Interviewer: The target is StrF, a streptomycin biosynthesis protein from Actinomycetes, or possibly one domain of it. Its site is largely helical, with flanking loops.

The target sequence is: MIGYGVCVGPGTLFERTCLPGIERVRAPGSPVFTMRNQRSLFSAYNAMFDQAAANSDITGLVMLHDDVELRKNPAEVAQSVFEDDSVGMLGSVGGSDTVSLAWWNERETRRGRVTDYDKVHDYGSDRYEVEAVDDVILCVNRWTIENIRFPEGHYRGFEGLGVILATLVRAAGKRVMVQDLQDVMHHNDGRGFNGLKDWRHNELRWHREFFDLSPAERLGNHLERLTIPAVPLRLAARRLAMRVGGRSHEVSDGETGDPVIDRLVGGWYRQCTRLRGRMLV

The 94-residue minibinder starts as: MDFEELYSREDYDRLFDNPRLFRRMLRLLIEEFPGVFLNPGNVELVPFFLLDAHRFYREEGIPFDFENEDFRDFFAIRFISFFRYYNYEERRRR

A model of the two together, with the target as the first chain:
């Protein structure tokens, strides 16, 4: 049987939207695994995989965000897809040829379909093999539940899980698919992005683990990763220094009031103007 | 990669139609990633990113809302991903 897994955040989104959807569609006796008070989606998914693996009746798992409402049962699509033993993972939307956890930036390779608040993202309704999937909704089969775990301590927070899991599944020799999972609604009524710092950290770690980086690239990757926590402190310190120095922090559109930033903006704007001149055909 | 073949004069003209937006895009990125803007090897890549991002968001129908924290984070992610993509693809092609 197919179980369901949800990492439940603070508030009432799970009880208002996600759980009612699961209860409408799940077969009698299908388990619902919940992980509350998690600091990491990655460790929560490892724990849900452990729980599902311990139950020999479970053949697969549907994992979704706590703000996702199911109106049809994705288990029917997942059961059909997982008849092919070469497939380990299924998502609703995804793509290929990405070097970023922001897989949607690769416009030409986007595949699948999902409704995201007031917009339908429709990149095709067929079954596609992909390299990356969005973690809004994920399906995995028994093989993946038993054999794939996120390495402990590598990834943080809640960002990039679908892409990283797909990479792990593919590295283990299994295929990743997308297909329209039939009337999946993402109620994106909170923040749509939980933090640039965790994205940057996870992306740099993912590159280090799975990309063929030169020694210089590995060093640069490592140094960038170590400096991520300092960025907000650096910006706060600069804003304080501007106030203590008596400089105005009132800005008009197109100016910041910071003389270093304003000089850089002006210089780069002039560079773009020069390139525009070269493009006059 | 030949950036001039990827973007037309019309792409440049659309970007410069709103110089306040263009400067706000630069400000955000310079504040978040000053090292990129201080590296002279990036002198031509930054303008092409701004063209790419402007075209992407316009074609996706996503308004430029620098008052929205989620938009700022997505825009910043697209910026750094662009430079990683360019460097990876350039090295792969040799």
């Amino acid at each position: 049987m197919i179980g369901y897994g949800v990492c439940v955040g603070p508030g009432t989104l799970f009880e208002r939207t996600c759980l009612p959807g699961i209860e409408r569609v799940r077969a009698p006796g299908s388990p619902v695994f919940t992980m509350r008070n998690q600091r990491s989606l990655f460790s929560a998914y490892n724990a849900m995989f452990d729980q599902a693996a311990a139950n020999s009746d479970i053949t697969g798992l549907v994992m979704l965000h706590d703000d996702v409402e199911l109106r049809k049962n994705p288990a029917e699509v997942a059961q059909s897809v997982f008849e092919d033993d070469s497939v380990g993972m299924l998502g609703s939307v995804g793509g290929s040829d990405t070097v970023s956890l922001a897989w949607w930036n690769e416009r030409e390779t986007r595949r699948g379909r999902v409704t995201d608040y007031d917009k339908v993202h429709d990149y095709g309704s067929d079954r596609y093999e992909v390299e990356a999937v969005d973690d809004v909704i994920l399906c995995v089969n028994r093989w993946t539940i038993e054999n794939i775990r996120f390495p402990e301590g590598h990834y943080r927070g809640f960002e990039g899980l679908g892409v990283i899991l797909a990479t792990l599944v593919r590295a283990a020799g299994k295929r990743v698919m997308v297909q329209d999972l039939q009337d999946v609604m993402h109620h994106n009524d909170g923040r749509g992005f939980n933090g640039l710092k965790d994205w940057r950290h996870n992306e740099l770690r993912w590159h280090r683990e799975f990309f063929d980086l030169s020694p210089a690239e590995r060093l640069g990757n490592h140094l960038e990763r170590l400096t991520i926590p300092a960025v907000p402190l650096r910006l706060a310190a600069r804003r304080l220094a501007m106030r203590v120095g008596g400089r105005s922090h009132e800005v008009s559109d197109g100016e910041t009031g910071d003389p270093v930033i304003d000089r850089l903006v002006g210089g780069w704007y002039r560079q773009c103007t020069r390139l525009r001149g070269r493009m006059l055909v | 990669m030949d950036f001039e073949e990827l973007y037309s004069r019309e792409d440049y003209d659309r970007l410069f139609d709103n110089p306040r937006l263009f400067r706000r895009m630069l400000r955000l990125l310079i504040e978040e990633f000053p090292g990129v803007f201080l590296n002279p090897g990036n002198v031509e890549l930054v303008p092409f990113f701004l063209l790419d991002a402007h075209r992407f968001y316009r074609e996706e129908g996503i308004p430029f809302d620098f008052e929205n924290e989620d938009f700022r984070d997505f825009f910043a992610i697209r910026f750094i991903s662009f430079f990683r993509y360019y460097n990876y693809e350039e090295r792969r092609r040799r």

How do they meet?

Designer: Binder helices 1 to 4 gather around the target helix carrying Trp268 and Cys272, while helix 5 reaches from target Phe193 to Glu217. All structures and binding effects here are predictions, not measurements. Each trial is compared with the parent, the best design so far.

Interviewer: What happens with L38R, E44R and R84Y?

Designer: In helices 3, 4 and 5 respectively, binder Leu38 touches target Leu264, Glu44 pairs with target Arg278, and Arg84 with target Glu203 and Glu224. The combination is predicted to be deleterious, so the parent stays. No reliable pose emerges to explain why.

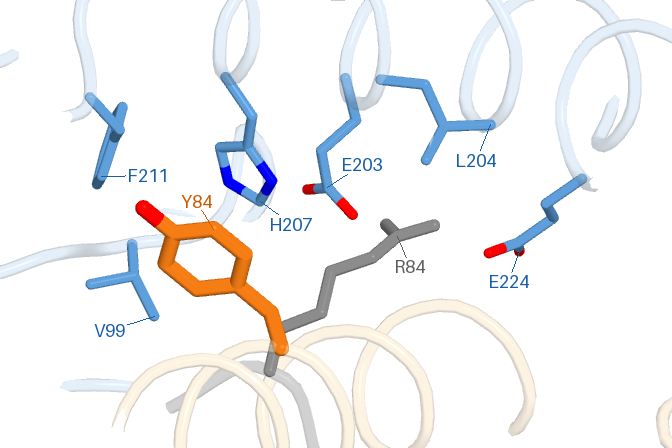
R84Y, overlaid on the earlier pose near target Glu203 and Glu224, with the old side chain gray, the new orange and target residues blue. These views use one predicted model apiece and draw its polar contacts as dashes; the text counts only contacts that most of the models share.

Interviewer: And P47L with F56R, in helix 4?

Designer: Binder Pro47 rests against target Cys272 and Leu275, and Phe56 against target Arg107. This pair is predicted to be strongly beneficial and is carried forward. Leucine keeps proline's partners, perhaps fitting better and steadying the helix. Arginine hydrogen-bonds to the target's Asn105 backbone, despite the positive Arg107 nearby. Either replacement could be responsible.

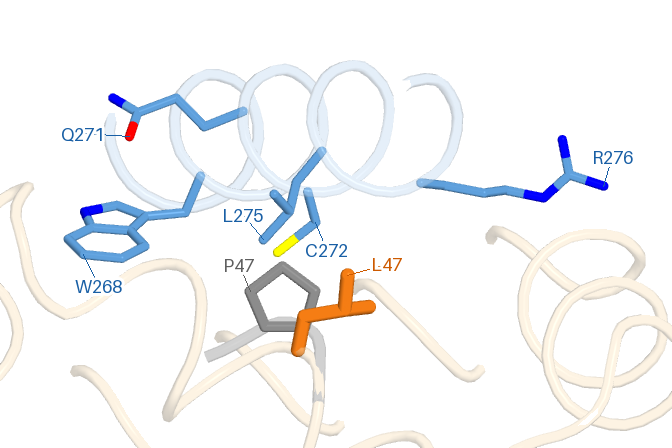
P47L beside target Cys272 and Leu275.

Interviewer: What about V46I and S81N?

Designer: Binder Val46, in helix 4, contacts target Trp268, and Ser81, in helix 5, contacts target Asn105. The predicted effect is deleterious, and neither is kept. Both contacts persist, and asparagine adds a hydrogen bond to target Ser100, so the contacts don't explain the loss. Space may be tight.

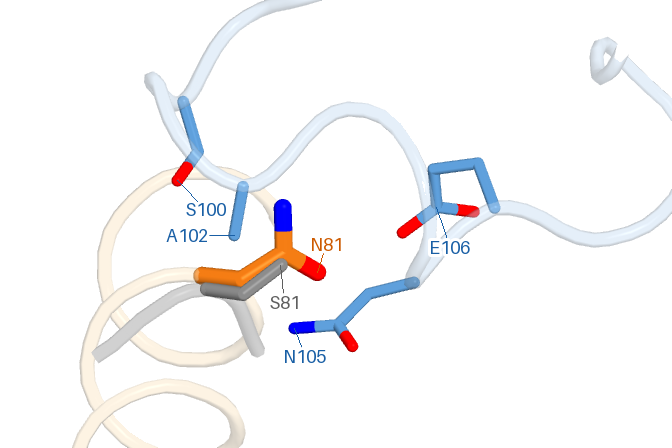
S81N beside target Ser100 and Asn105.

Interviewer: What does I77K do?

Designer: Binder Ile77, in helix 5, nestles against target Phe193, Leu196 and Trp199. Lysine is predicted to be strongly deleterious and is dropped. It finds no lasting contact, and the binder shifts, probably because this hydrophobic patch accommodates a charge poorly.

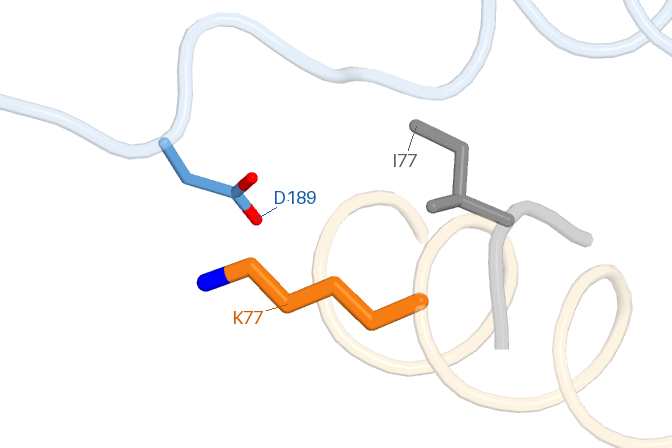
I77K with target Asp189, the old binder overlaid on the new pose.

Interviewer: How about N42L, F74E and F83R?

Designer: Binder Asn42, in a loop, grazes target Trp268. In helix 5, Phe74 lies against target Gly192 and Phe193, and Phe83 brushes target Glu224. Together the replacements are predicted to be beneficial, giving a new parent. Leucine remains peripheral, glutamate has no steady partner, and arginine forms a salt bridge to target Glu224, which binder Arg84 gives up. Trading two aromatics for charges may suit this surface, but their contributions aren't separated.

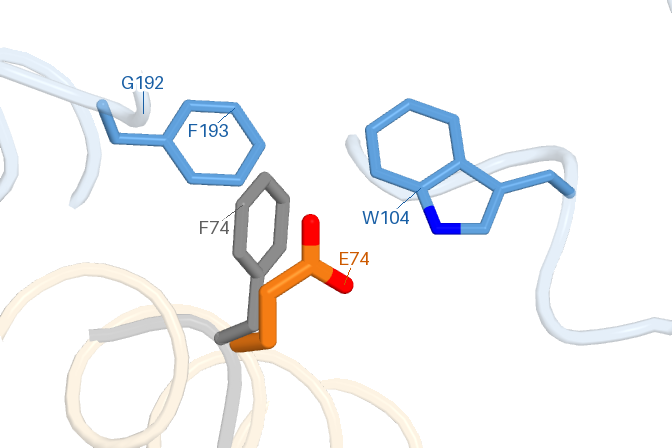
F74E near target Gly192 and Phe193.

Interviewer: And F33E?

Designer: Binder Phe33, in a loop, leans on target Arg200. Glutamate is predicted to be deleterious, so phenylalanine stays. The new acid pairs with Arg200 but also approaches target Glu224. Repulsion and lost aromatic packing may outweigh the salt bridge.

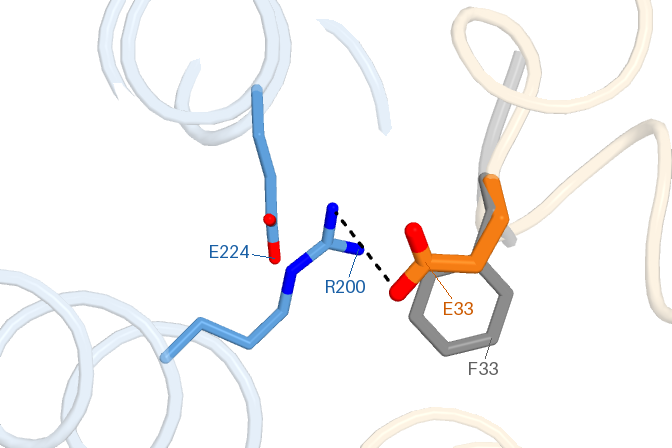
F33E with target Arg200 and Glu224.

Interviewer: What of D70Y, R84Y and Y85H, all in helix 5?

Designer: Binder Asp70 skims target Arg191. Arg84 touches target Val99 and His207 and makes polar contacts with Glu203 and Asn221, while binder Tyr85 meets target Val99 and Glu106. The set is predicted to be neutral and isn't kept. Tyr70 covers target Arg191 and Gly192, Tyr84 retains packing without the polar bonds, and His85 hydrogen-bonds to target Glu106. Gains and losses may cancel.

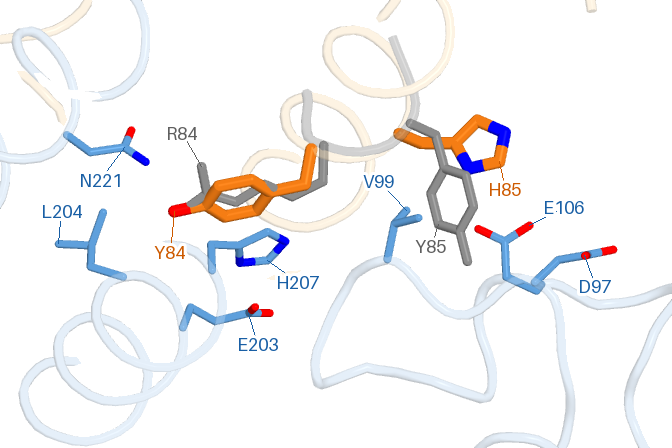
R84Y and Y85H among target Val99, Glu106, Glu203 and His207.

Interviewer: How does V46F fare?

Designer: Binder Val46 sits against target Trp268. The prediction is strongly deleterious, and valine remains. Phenylalanine reaches target Cys272 as well, but the pose moves and binder helix 2 loses contacts with target Asp253, Val265 and Tyr269. The ring probably needs more room than is available, which would also fit the earlier trial containing isoleucine.

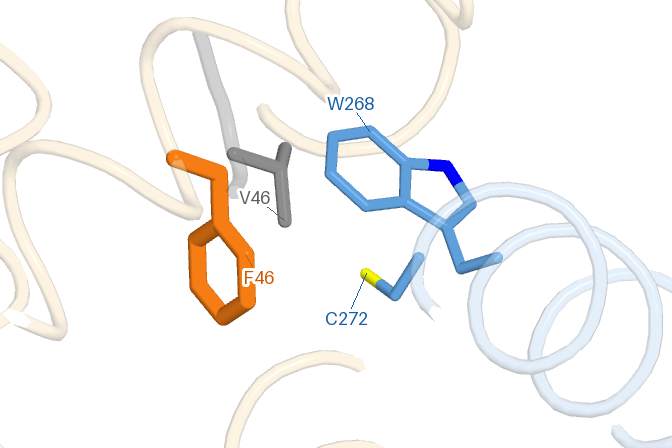
V46F with target Trp268 and Cys272, the old binder overlaid on the new pose.

Interviewer: And R56F, E74F and R84Y?

Designer: Binder Arg56 bonds to the target's Asn105 backbone, Glu74 lacks a stable partner, and Arg84 engages target Glu203 and Asn221. This combination is predicted to be deleterious, leaving the parent unchanged. Phe56 hardly reaches target Arg107, Phe74 returns to target Gly192 and Phe193, and Tyr84 offers only packing. Lost polar bonds may matter, though no single replacement can be blamed.

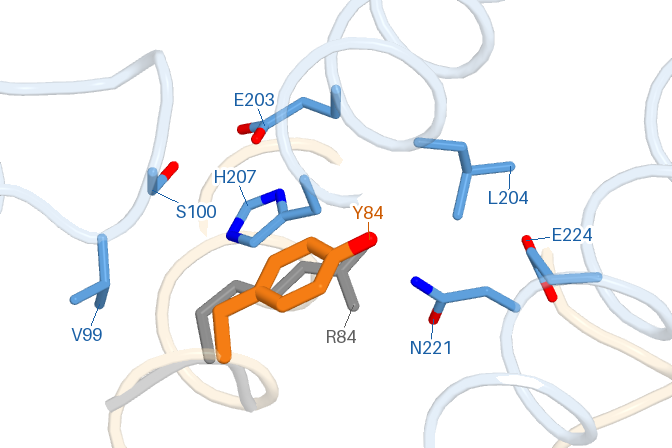
R84Y near target Glu203, His207 and Asn221.

Interviewer: What about E32P with R91Y?

Designer: Binder Glu32, ending helix 2, hydrogen-bonds through its backbone to target Arg200. Arg91, in helix 5, pairs with target Glu217. A strongly deleterious effect is predicted, and both are discarded. Proline keeps the backbone bond, while tyrosine touches Glu217 without a salt bridge. The lost charge pair, proline's rigidity or both could be responsible.

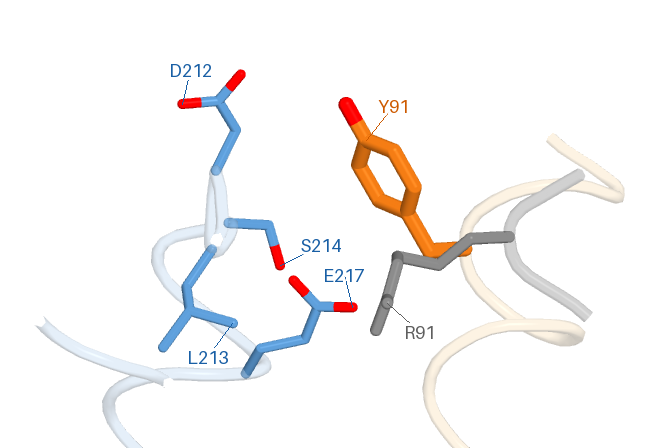
R91Y beside target Asp212 and Glu217.

Interviewer: What follows from F48I, D70I and R83L?

Designer: Binder Phe48, in helix 4, contacts target Met279, Asp70 grazes target Arg191, and Arg83 pairs with target Glu224. These replacements are predicted to be deleterious together, so the parent stands. Ile70 meets target Gly190 and Arg191, but Ile48 and Leu83 lose their partners, which may cost more than the new packing returns.

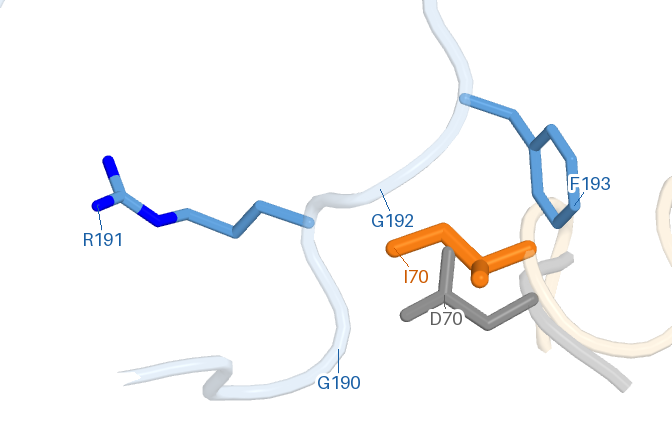
D70I near target Gly190 and Arg191.

Interviewer: And R83N?

Designer: Binder Arg83 has that salt bridge to target Glu224. Asparagine is predicted to be neutral, and arginine stays. The amide hydrogen-bonds to the same glutamate, suggesting that an uncharged donor can suffice.

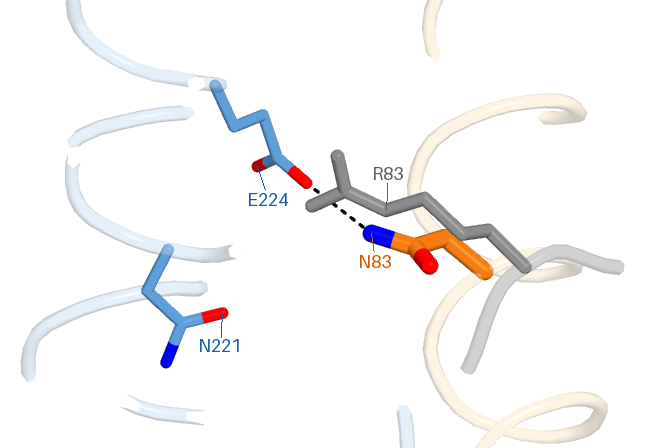
R83N with target Asn221 and Glu224.

Interviewer: What does Y85R do?

Designer: Binder Tyr85 lies against target Val99 and Glu106. Arginine is predicted to be beneficial and joins the parent. It preserves that packing, forms salt bridges with target Asp97 and Glu106, and hydrogen-bonds to the Asp97 backbone. A long, positive side chain likely complements these acidic loop residues.

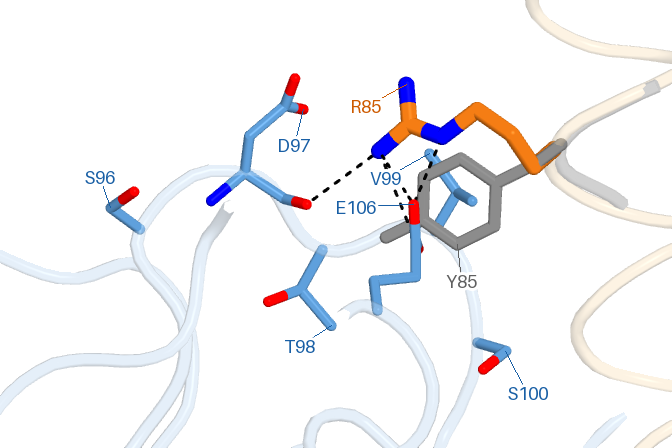
Y85R among target Asp97, Val99 and Glu106.

Interviewer: How about V43L, R84N and R91F?

Designer: Binder Val43, in helix 4, touches target Gln271, Cys272 and Leu275. Arg84 and Arg91 pair with target Glu203 and Glu217 respectively. The predicted result is neutral, and the parent is retained. Leu43 adds target Trp268, Asn84 bonds to the target's Val99 backbone, and Phe91 rests on target Asp212. These contacts may offset the lost salt bridges.

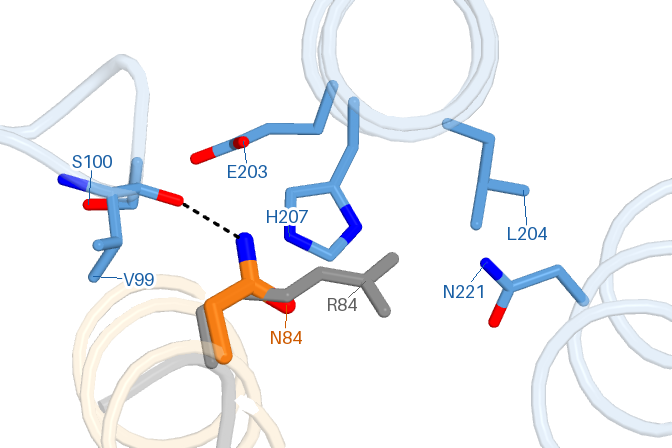
R84N near target Val99, Glu203 and His207.

Interviewer: Which design ranks best overall?

Designer: The one carrying N42L, P47L, F56R, F74E, F83R and Y85R. It is predicted to bind far better than the start, with a confidently modelled interface.

Its sequence is: MDFEELYSREDYDRLFDNPRLFRRMLRLLIEEFPGVFLNPGLVELVLFFLLDAHRRYREEGIPFDFENEDFRDEFAIRFISFRRRYNYEERRRR

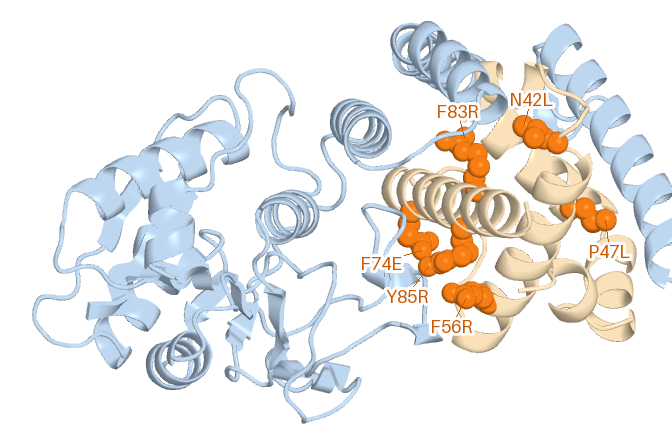
The final complex, with the target pale blue, the binder pale orange and side chains that differ from the start as orange spheres.

Interviewer: What does this target want from a binder?

Designer: The predictions favor hydrophobic side chains at two patches: binder Ile77 against target Phe193, Leu196 and Trp199, and a compact Val46 against target Trp268, with binder Leu47 alongside. Leu47's support comes jointly with Arg56's.

Along helix 5, they favor positive or hydrogen-bonding side chains facing target acids, most clearly Arg85. Position 83 accepts arginine or asparagine, while binder Arg84 and Arg91 make salt bridges but are replaceable in some combinations.

They disfavor lysine at binder position 77, a bulky ring at 46 and glutamate in place of Phe33, where an attractive charge comes with a repulsive neighbour.